# Antibody Fv variants against a Barnesiella protein

The target is the secretion system C-terminal sorting domain-containing protein from Barnesiella sp. An22, possibly just one domain of it.

Target sequence: MLPKSNTEAATNVITVRTRRTDREIIVTGIDGNCRTTCYTLCGQVVFAGQVANDEPIALHNTAAGVYLLDLQNETQHYTCKIIL

Starting Fv, with VH and VL each numbered sequentially: VH: QVQLQQSGPELVKPGASVKISCKASGYISDFDLISWVKQRPGEGPEWIGRILPSFDHVSSTGKFKDKATLTADKSSNTAYIHLSSLTSEDSAVYFCARRYLPSWGDYWGQGTTLTVSS VL: DIQMTQSPASLSASVGEAVTITCRLSENISDYLAWYQQKQGKSPQLLVYRASNLEEGVPSRFSGSGSGTQFSLKINSLQPEDFGTYYCQHYSDELWTFGGGTKLEIK

This is the structural model for those sequences.
């Protein structure tokens, strides 16, 4: 299942995929590394770290539900809602 | 200093619909939740639901699922509650509130009085 | 649905006294509980979030405690401006719920 995004970047389209069976998030379209934070809708941080393009983000022990993902580096800033 | 400004009081007839607005003085970020709360005279607040404006993600109680529709227009930094099929039980003050997820900011609008009478 | 029981429903106290208000929940909500003060005719104002953290600008005579299913708000050395109605509110999931309220009146 692909997460939904409210905005589309101009030339470099950031996309976020979930691997439901592995409870992983995969981001493509980022240049280099991004500072990445994933929040519950209660504001709890369930992941924080530097993430490279196409690098899996493991969320093995998170509950099913809706999360907010924030990715930022010097040239890109992207946020999206994801469903795990 | 973020402020929430709600639209003015409404006097409407039973069976009508009304749309109440809640405008933020600054922009609404991707991490802002806008909640709506109903409070009848002499009663405590009753939570209706919330919206993540940037993602159009709405959560509401079953009691209000057919009564209230939450929407937002991020370009105008405004959230809305649409109340339909109004009865006298809908007469109340309606509040909006903003919560910013990363730092737990909490701001409330001034309230909008809705009066449903014939 | 998570049920909330707030007690007492009303409370009379004198300026300078201490009071404690409690909130009990039917399910473990960790520490996702807030306390609000509401003056008549005004919107609720946040006092405490995450069970024990004071909101900016809230006097230190207010303190929150608890976790799981039982929570308390304590007000030490009551001031005239502290009279009003107090509500607990959980936010442990997407569906928020307010407690029934505690009306704090001057004796």
């Amino acid at each position: 299942m692909l997460p939904k995004s409210n905005t589309e970047a101009a030339t470099n389209v950031i996309t976020v995929r979930t691997r439901r069976t592995d409870r992983e998030i995969i981001v493509t379209g980022i240049d280099g590394n991004c500072r990445t934070t994933c929040y519950t809708l209660c504001g709890q941080v369930v992941f924080a770290g530097q993430v490279a393009n196409d690098e899996p983000i493991a969320l093995h022990n998170t509950a099913a539900g809706v999360y907010l993902l924030d990715l930022q580096n010097e040239t890109q800033h992207y946020t999206c809602k994801i469903i795990l | 200093q973020v402020q929430l400004q709600q639209s003015g009081p409404e006097l409407v007839k039973p069976g009508a619909s009304v749309k109440i607005s809640c405008k933020a003085s600054g922009y609404i970020s991707d991490f802002d939740l806008i909640s709506w709360v109903k409070q009848r005279p002499g009663e405590g607040p009753e939570w209706i639901g919330r919206i993540l404006p940037s993602f159009d993600h709405v959560s509401s109680t079953g009691k209000f699922k057919d009564k209230a529709t939450l929407t937002a227009d991020k370009s105008s930094n405004t959230a809305y509650i649409h109340l339909s099929s109004l009865t006298s039980e809908d007469s109340a003050v309606y509040f909006c509130a903003r919560r910013y997820l990363p730092s737990w900011g909490d701001y409330w609008g001034q309230g909008t009085t809705l009066t449903v009478s014939s | 649905d998570i049920q909330m029981t707030q007690s007492p429903a009303s409370l009379s106290a004198s300026v300078g006294e201490a009071v404690t208000i409690t909130c009990r929940l039917s399910e473990n909500i960790s520490d996702y509980l807030a306390w609000y003060q509401q003056k008549q005719g005004k919107s609720p104002q946040l006092l405490v979030y995450r069970a024990s953290n004071l909101e900016e600008g809230v006097p230190s005579r207010f303190s929150g405690s608890g976790s799981g299913t039982q929570f308390s708000l304590k007000i030490n050395s009551l001031q005239p401006e502290d009279f009003g109605t107090y509500y607990c509110q959980h936010y442990s999931d997407e569906l928020w719920t307010f407690g029934g309220g505690t009306k704090l009146e001057i004796k």

All structures and mutation effects here come from computational prediction, and none has been measured.

## 1. Is L to Y at VH position 52 worth synthesizing for tighter binding?

No, it is predicted to bind worse than the starting design, which remains the incumbent. VH L52, in CDR-H2, rests against target L68, while the tyrosine variant has no reliable pose. A larger, hydroxyl-tipped ring may fit this hydrophobic contact poorly.

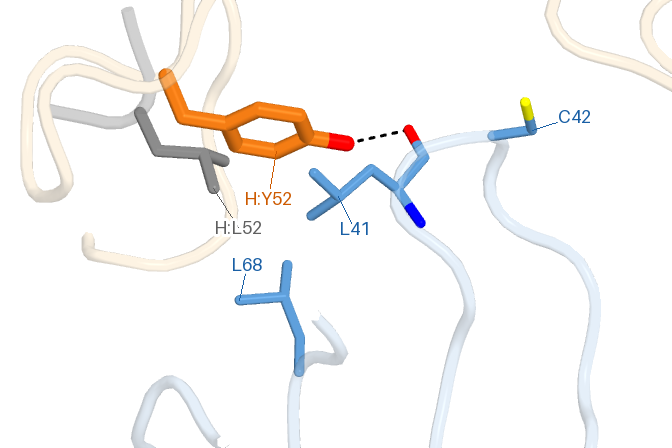
VH L52Y near target L41, C42 and L68, with the old side chain gray, the new one orange and target residues blue. These views use one predicted model apiece and draw its polar contacts as dashes; only those that persist from model to model count as bonds in the text.

## 2. How do F to G at VH position 31, F to Y at VH 55 and H to Y at VH 57 alter recognition?

Predicted recognition worsens. In the incumbent, VH F31 in CDR-H1 lies against target Y39, L68, D70 and T79. In CDR-H2, F55 covers target L68, C80 and K81, and H57 meets target L41 and V66. The variant cannot be placed confidently. Losing the ring at VH 31 is a plausible cause, but the mutations cannot be separated.

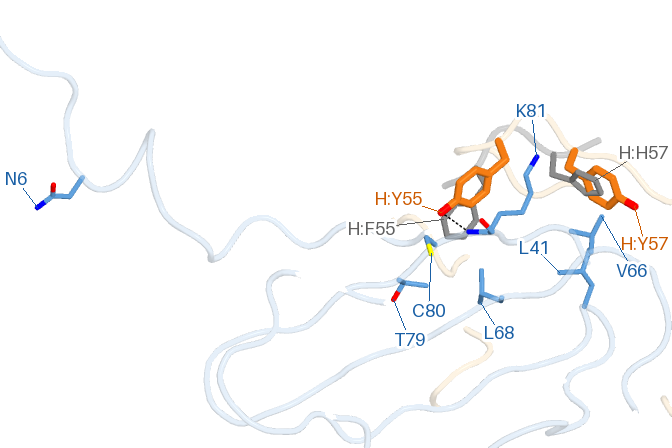
VH F55Y and H57Y beside target L41, V66, L68, C80 and K81.

## 3. Does L to V at VH position 101 strengthen or weaken binding?

It is predicted to strengthen it, and this variant becomes the incumbent. Leucine at this CDR-H3 position touches the target loop at L41, C42 and G43. Valine keeps target L41 and trades the others for L68 on a strand. Its shorter, branched side chain probably sits more snugly between these leucines.

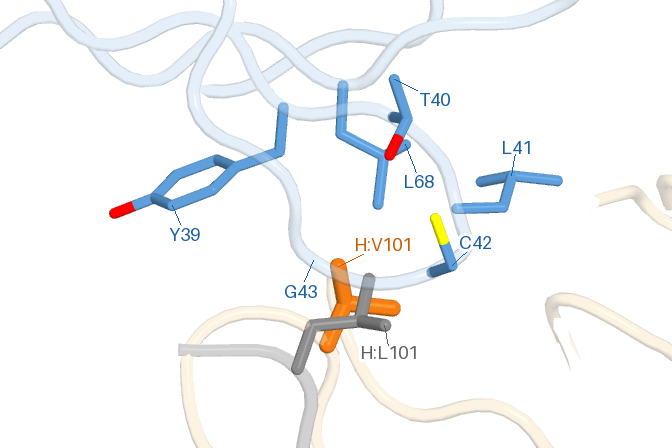
VH L101V among target L41, C42, G43 and L68.

## 4. How do F to G at VH position 31, F to Y at VH 55 and Y to R at VL 32 affect the favourability of binding?

Predicted favourability drops sharply. Besides altering the VH rings beside target L68, this variant puts a flexible, charged side chain in CDR-L1, where VL Y32 lay against target C42 and Q44. No dependable pose emerges, and no single mutation can be blamed.

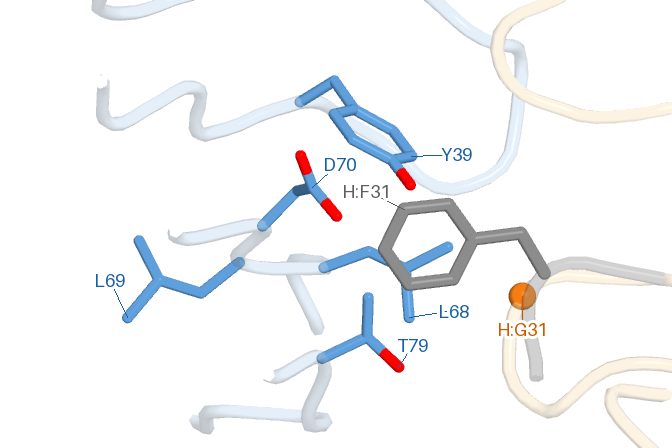
VH F31G facing target Y39, L68, D70 and T79.

## 5. Does V to M at VH position 101 give better affinity than the incumbent has?

No, predicted affinity is poorer. Methionine keeps valine's contacts with target L41 and L68 and also reaches G43, but VH W104 loses its own contact with that glycine. Since leucine also reached target G43 and trailed valine, this site seems to prefer a short side chain.

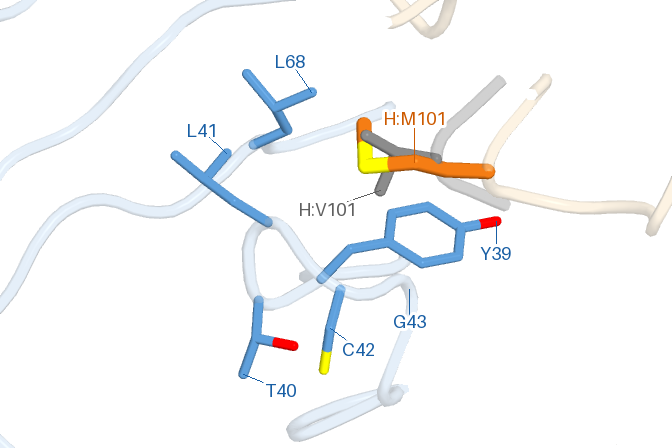
VH V101M beside target L41, G43 and L68.

## 6. True or false: with F to Y at VH position 31, R to M at VH 50 and F to Y at VH 55, the Fv binds as well as the incumbent?

False, it is predicted to bind less well. VH Y31 gains a hydrogen bond to target D70 but loses L68. In CDR-H2, M50 settles against target L41, which arginine only grazed, and Y55 keeps phenylalanine's partners. The lost hydrophobic contact may outweigh the gains, though no mutation is isolated.

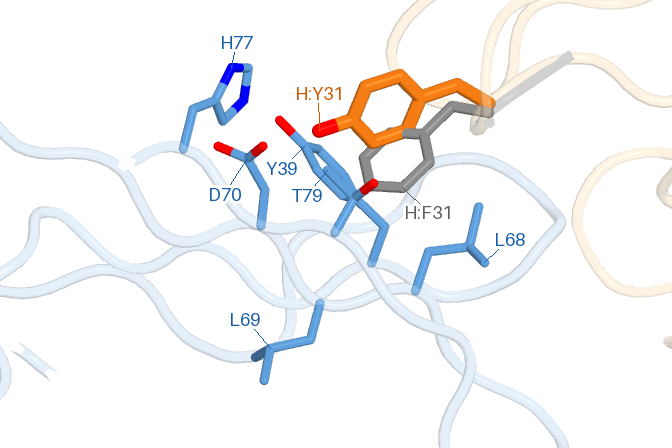
VH F31Y near target Y39, L68, D70 and T79.

## 7. Is a variant with F to W at VH position 31, L to S at VH 33 and L to I at VH 52 worth making?

No, its predicted binding is far worse, and its placement is uncertain. It enlarges the ring beside target Y39 and L68, makes a CDR-H1 residue skimming target L41 small and polar, and shifts the branching of a side chain touching both target leucines. Any of these could disturb the fit.

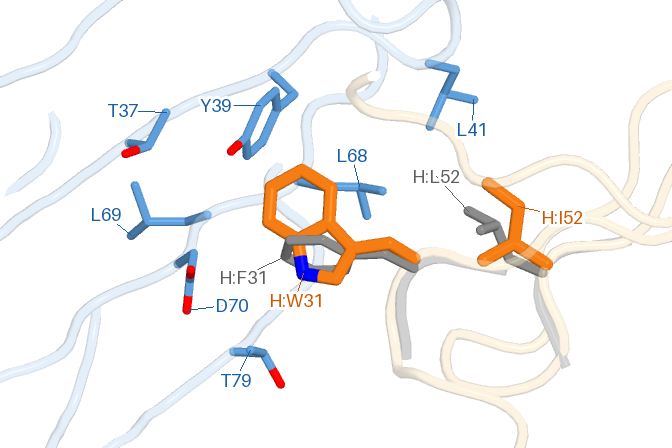
VH F31W and L52I, laid onto the earlier design's pose, near target Y39, L41, L68 and T79.

## 8. How do D to Y at VH position 30, V to N at VH 101 and Y to V at VL 91 alter recognition?

Predicted recognition becomes much worse, with no trustworthy pose. In the incumbent, VH D30 hydrogen-bonds to target T79, VH V101 meets target L41 and L68, and VL Y91 in CDR-L3 touches target C42. Polar asparagine seems ill suited between leucines, but the other mutations could matter as much.

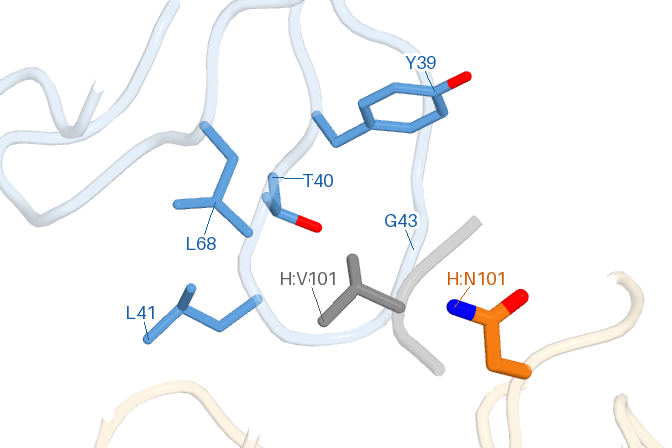
VH V101N, laid onto the earlier design's pose, beside target L41 and L68.

## 9. Does S to T at VH position 54 strengthen or weaken binding?

It is predicted to strengthen it, so this mutation joins VH V101 in the incumbent. Serine here in CDR-H2 has no consistent partner. Threonine touches target N6, and neighbouring VH F55 gains target T79. The added methyl group may supply packing and help position the loop.

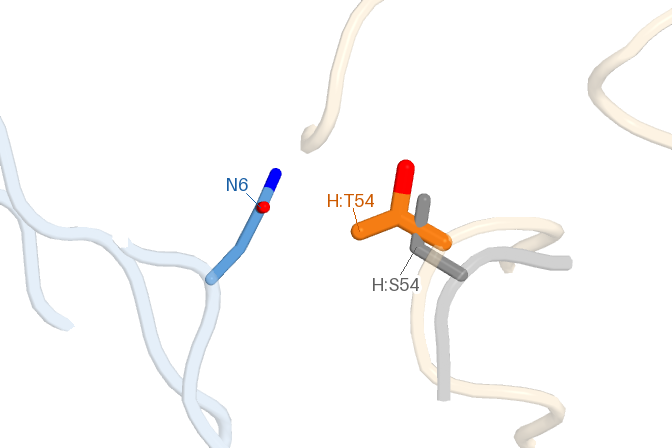
VH S54T next to target N6.

## 10. How does F to Q at VH position 31 affect the favourability of binding?

It goes down in the prediction. Glutamine hydrogen-bonds to target Y39 and still touches T79, but gives up L68 and D70. VH D30 also loses its hydrogen bond to target T79, and VL E94 leaves target L41. New contacts elsewhere, including VH L52 with target L41, apparently cannot replace the ring's broad hydrophobic face.

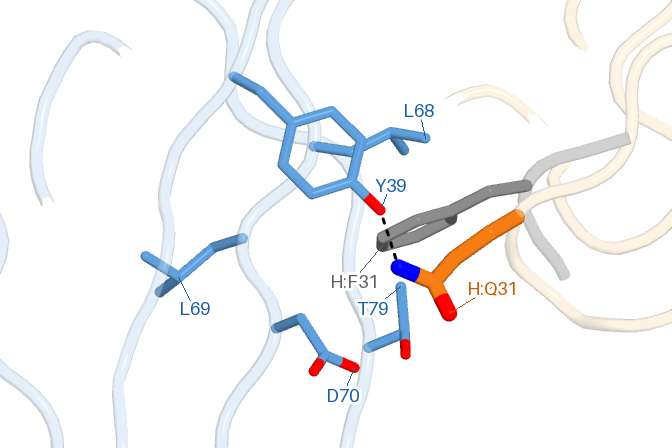
VH F31Q facing target Y39, L68, D70 and T79.

## 11. Does L to Y at VH position 33 improve affinity?

No, predicted affinity is far poorer. Leucine only brushes target L41, whereas tyrosine presses against it and hydrogen-bonds to its backbone. VH H57 also gains that residue, but VH V101 loses both target L41 and L68. The bulky ring probably displaces more valuable packing than it adds.

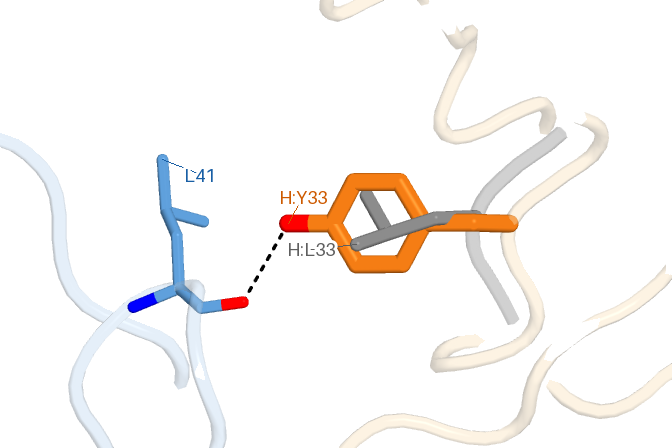
VH L33Y beside target L41.

## 12. True or false: with F to M at VH position 55, the Fv no longer binds as well as the incumbent?

True, predicted binding is much weaker. Methionine retains target L68, T79, C80 and K81 and adds a backbone hydrogen bond to K81, while VL E94 loses target L41. These contacts hardly explain so large a drop. A flat, rigid ring may fit better than a flexible chain.

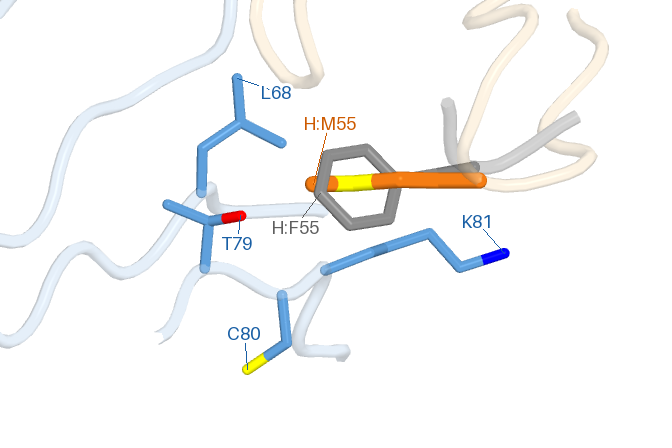
VH F55M over target L68, T79, C80 and K81.

## 13. Is F to L at VH position 55 worth synthesizing?

No, it is expected to bind worse. Leucine keeps target C80 and K81 and forms a backbone hydrogen bond to the latter, but misses L68 and T79. VH H57 loses target K81, and VL E94 loses target L41. As with methionine, hydrophobicity alone seems insufficient.

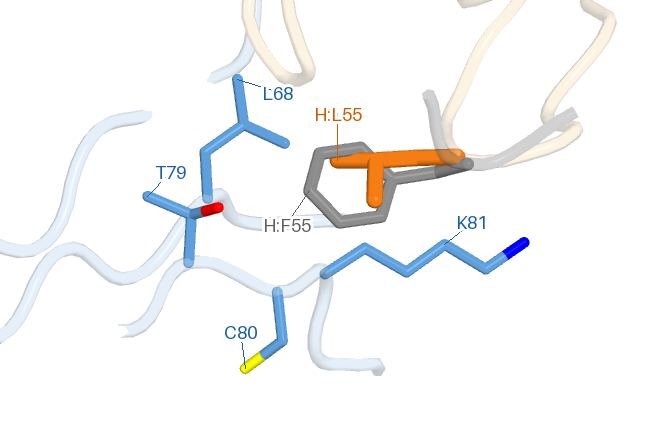
VH F55L near target L68, T79, C80 and K81.

## 14. How does Y to F at VL position 32 alter recognition?

Predicted recognition is about the same, so the incumbent keeps its tyrosine. Either ring lies against target C42 and Q44, and the variant adds a contact between VL Y91 and target C42. The hydroxyl appears dispensable in this design.

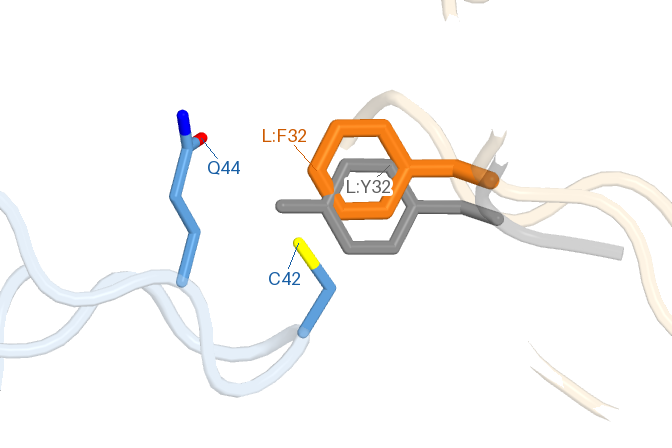
VL Y32F against target C42 and Q44.

## 15. Does H to M at VH position 57 strengthen or weaken binding?

It is predicted to weaken it. Methionine keeps histidine's current partners, target V66 and K81, and adds L41. However, VH F55 loses target T79 and VL E94 loses target L41, suggesting that the flexible chain unsettles nearby packing.

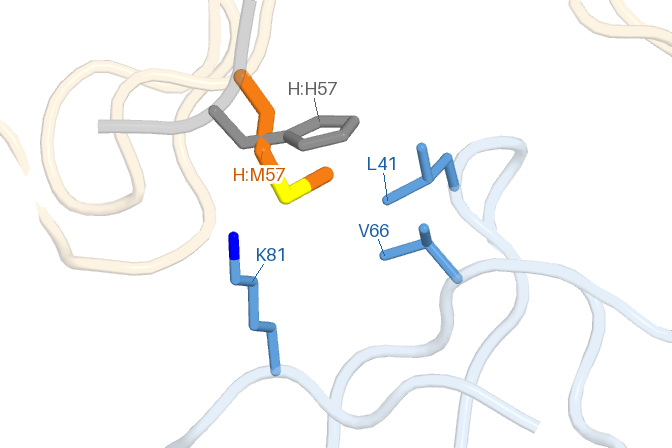
VH H57M among target L41, V66 and K81.

## 16. How do L to M at VH position 33, H to Y at VH 57 and Y to F at VL 91 affect the favourability of binding?

Predicted favourability rises, and all are carried into the incumbent. Like their predecessors, VH M33 skims target L41, VH Y57 meets target V66 and K81, and VL F91 grazes target C42. VH L52 gains target L41. Such similar contacts explain little, and no mutation can take individual credit. VH Y57 also appeared in variant 2, with different companions and the opposite outcome.

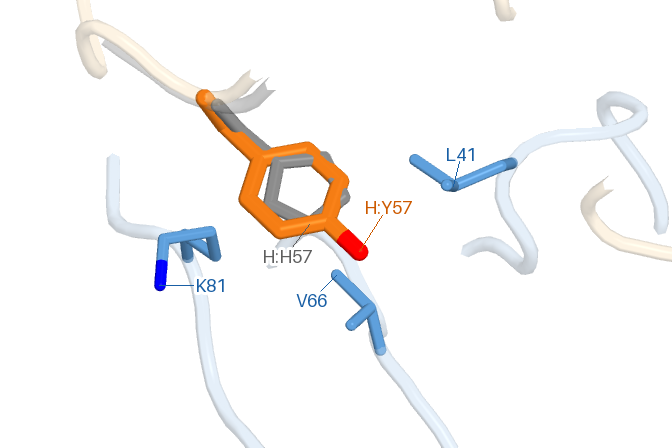
VH H57Y beside target L41, V66 and K81.

## What does this target want from a binder?

The best design overall is variant 16, carrying VH M33, T54, Y57 and V101 with VL F91. It is predicted to bind far better than the starting design, with moderate confidence in the modelled interface.

Final sequence: VH: QVQLQQSGPELVKPGASVKISCKASGYISDFDMISWVKQRPGEGPEWIGRILPTFDYVSSTGKFKDKATLTADKSSNTAYIHLSSLTSEDSAVYFCARRYVPSWGDYWGQGTTLTVSS VL: DIQMTQSPASLSASVGEAVTITCRLSENISDYLAWYQQKQGKSPQLLVYRASNLEEGVPSRFSGSGSGTQFSLKINSLQPEDFGTYYCQHFSDELWTFGGGTKLEIK

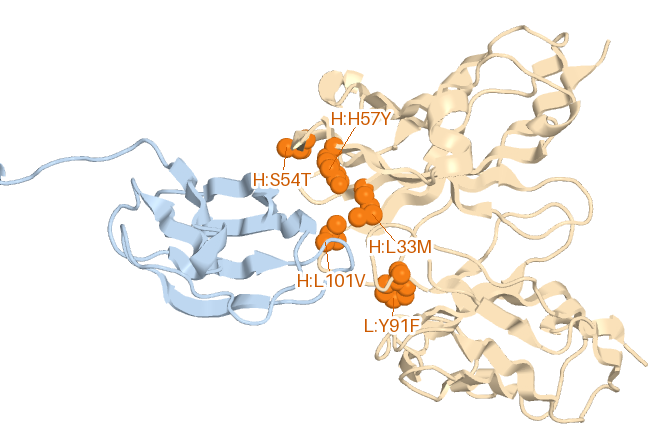
The final complex, with the target pale blue, the binder pale orange and side chains that differ from the start as orange spheres.

The predictions favor hydrophobic cover around target L41 and L68. That means phenylalanine at VH 31 and 55 against the strands, leucine at VH 52 and compact valine at VH 101. They also favor threonine at VH 54 and, more tentatively, a ring at VH 57 beside target V66 and K81. Either tyrosine or phenylalanine serves at VL 32, against target C42 and Q44.

The rest of the interface comes from VH D30 hydrogen-bonding to target T79, VH P102 on target Y39, VH W104 on target C42 and G43, and VL E94 on target L41. None of these was mutated alone.

The predictions disfavor tyrosine at VH 33 or 52, longer side chains at VH 101, and non-aromatic replacements at VH 31 or 55. Above all, they argue against trading established packing for a new hydrogen bond.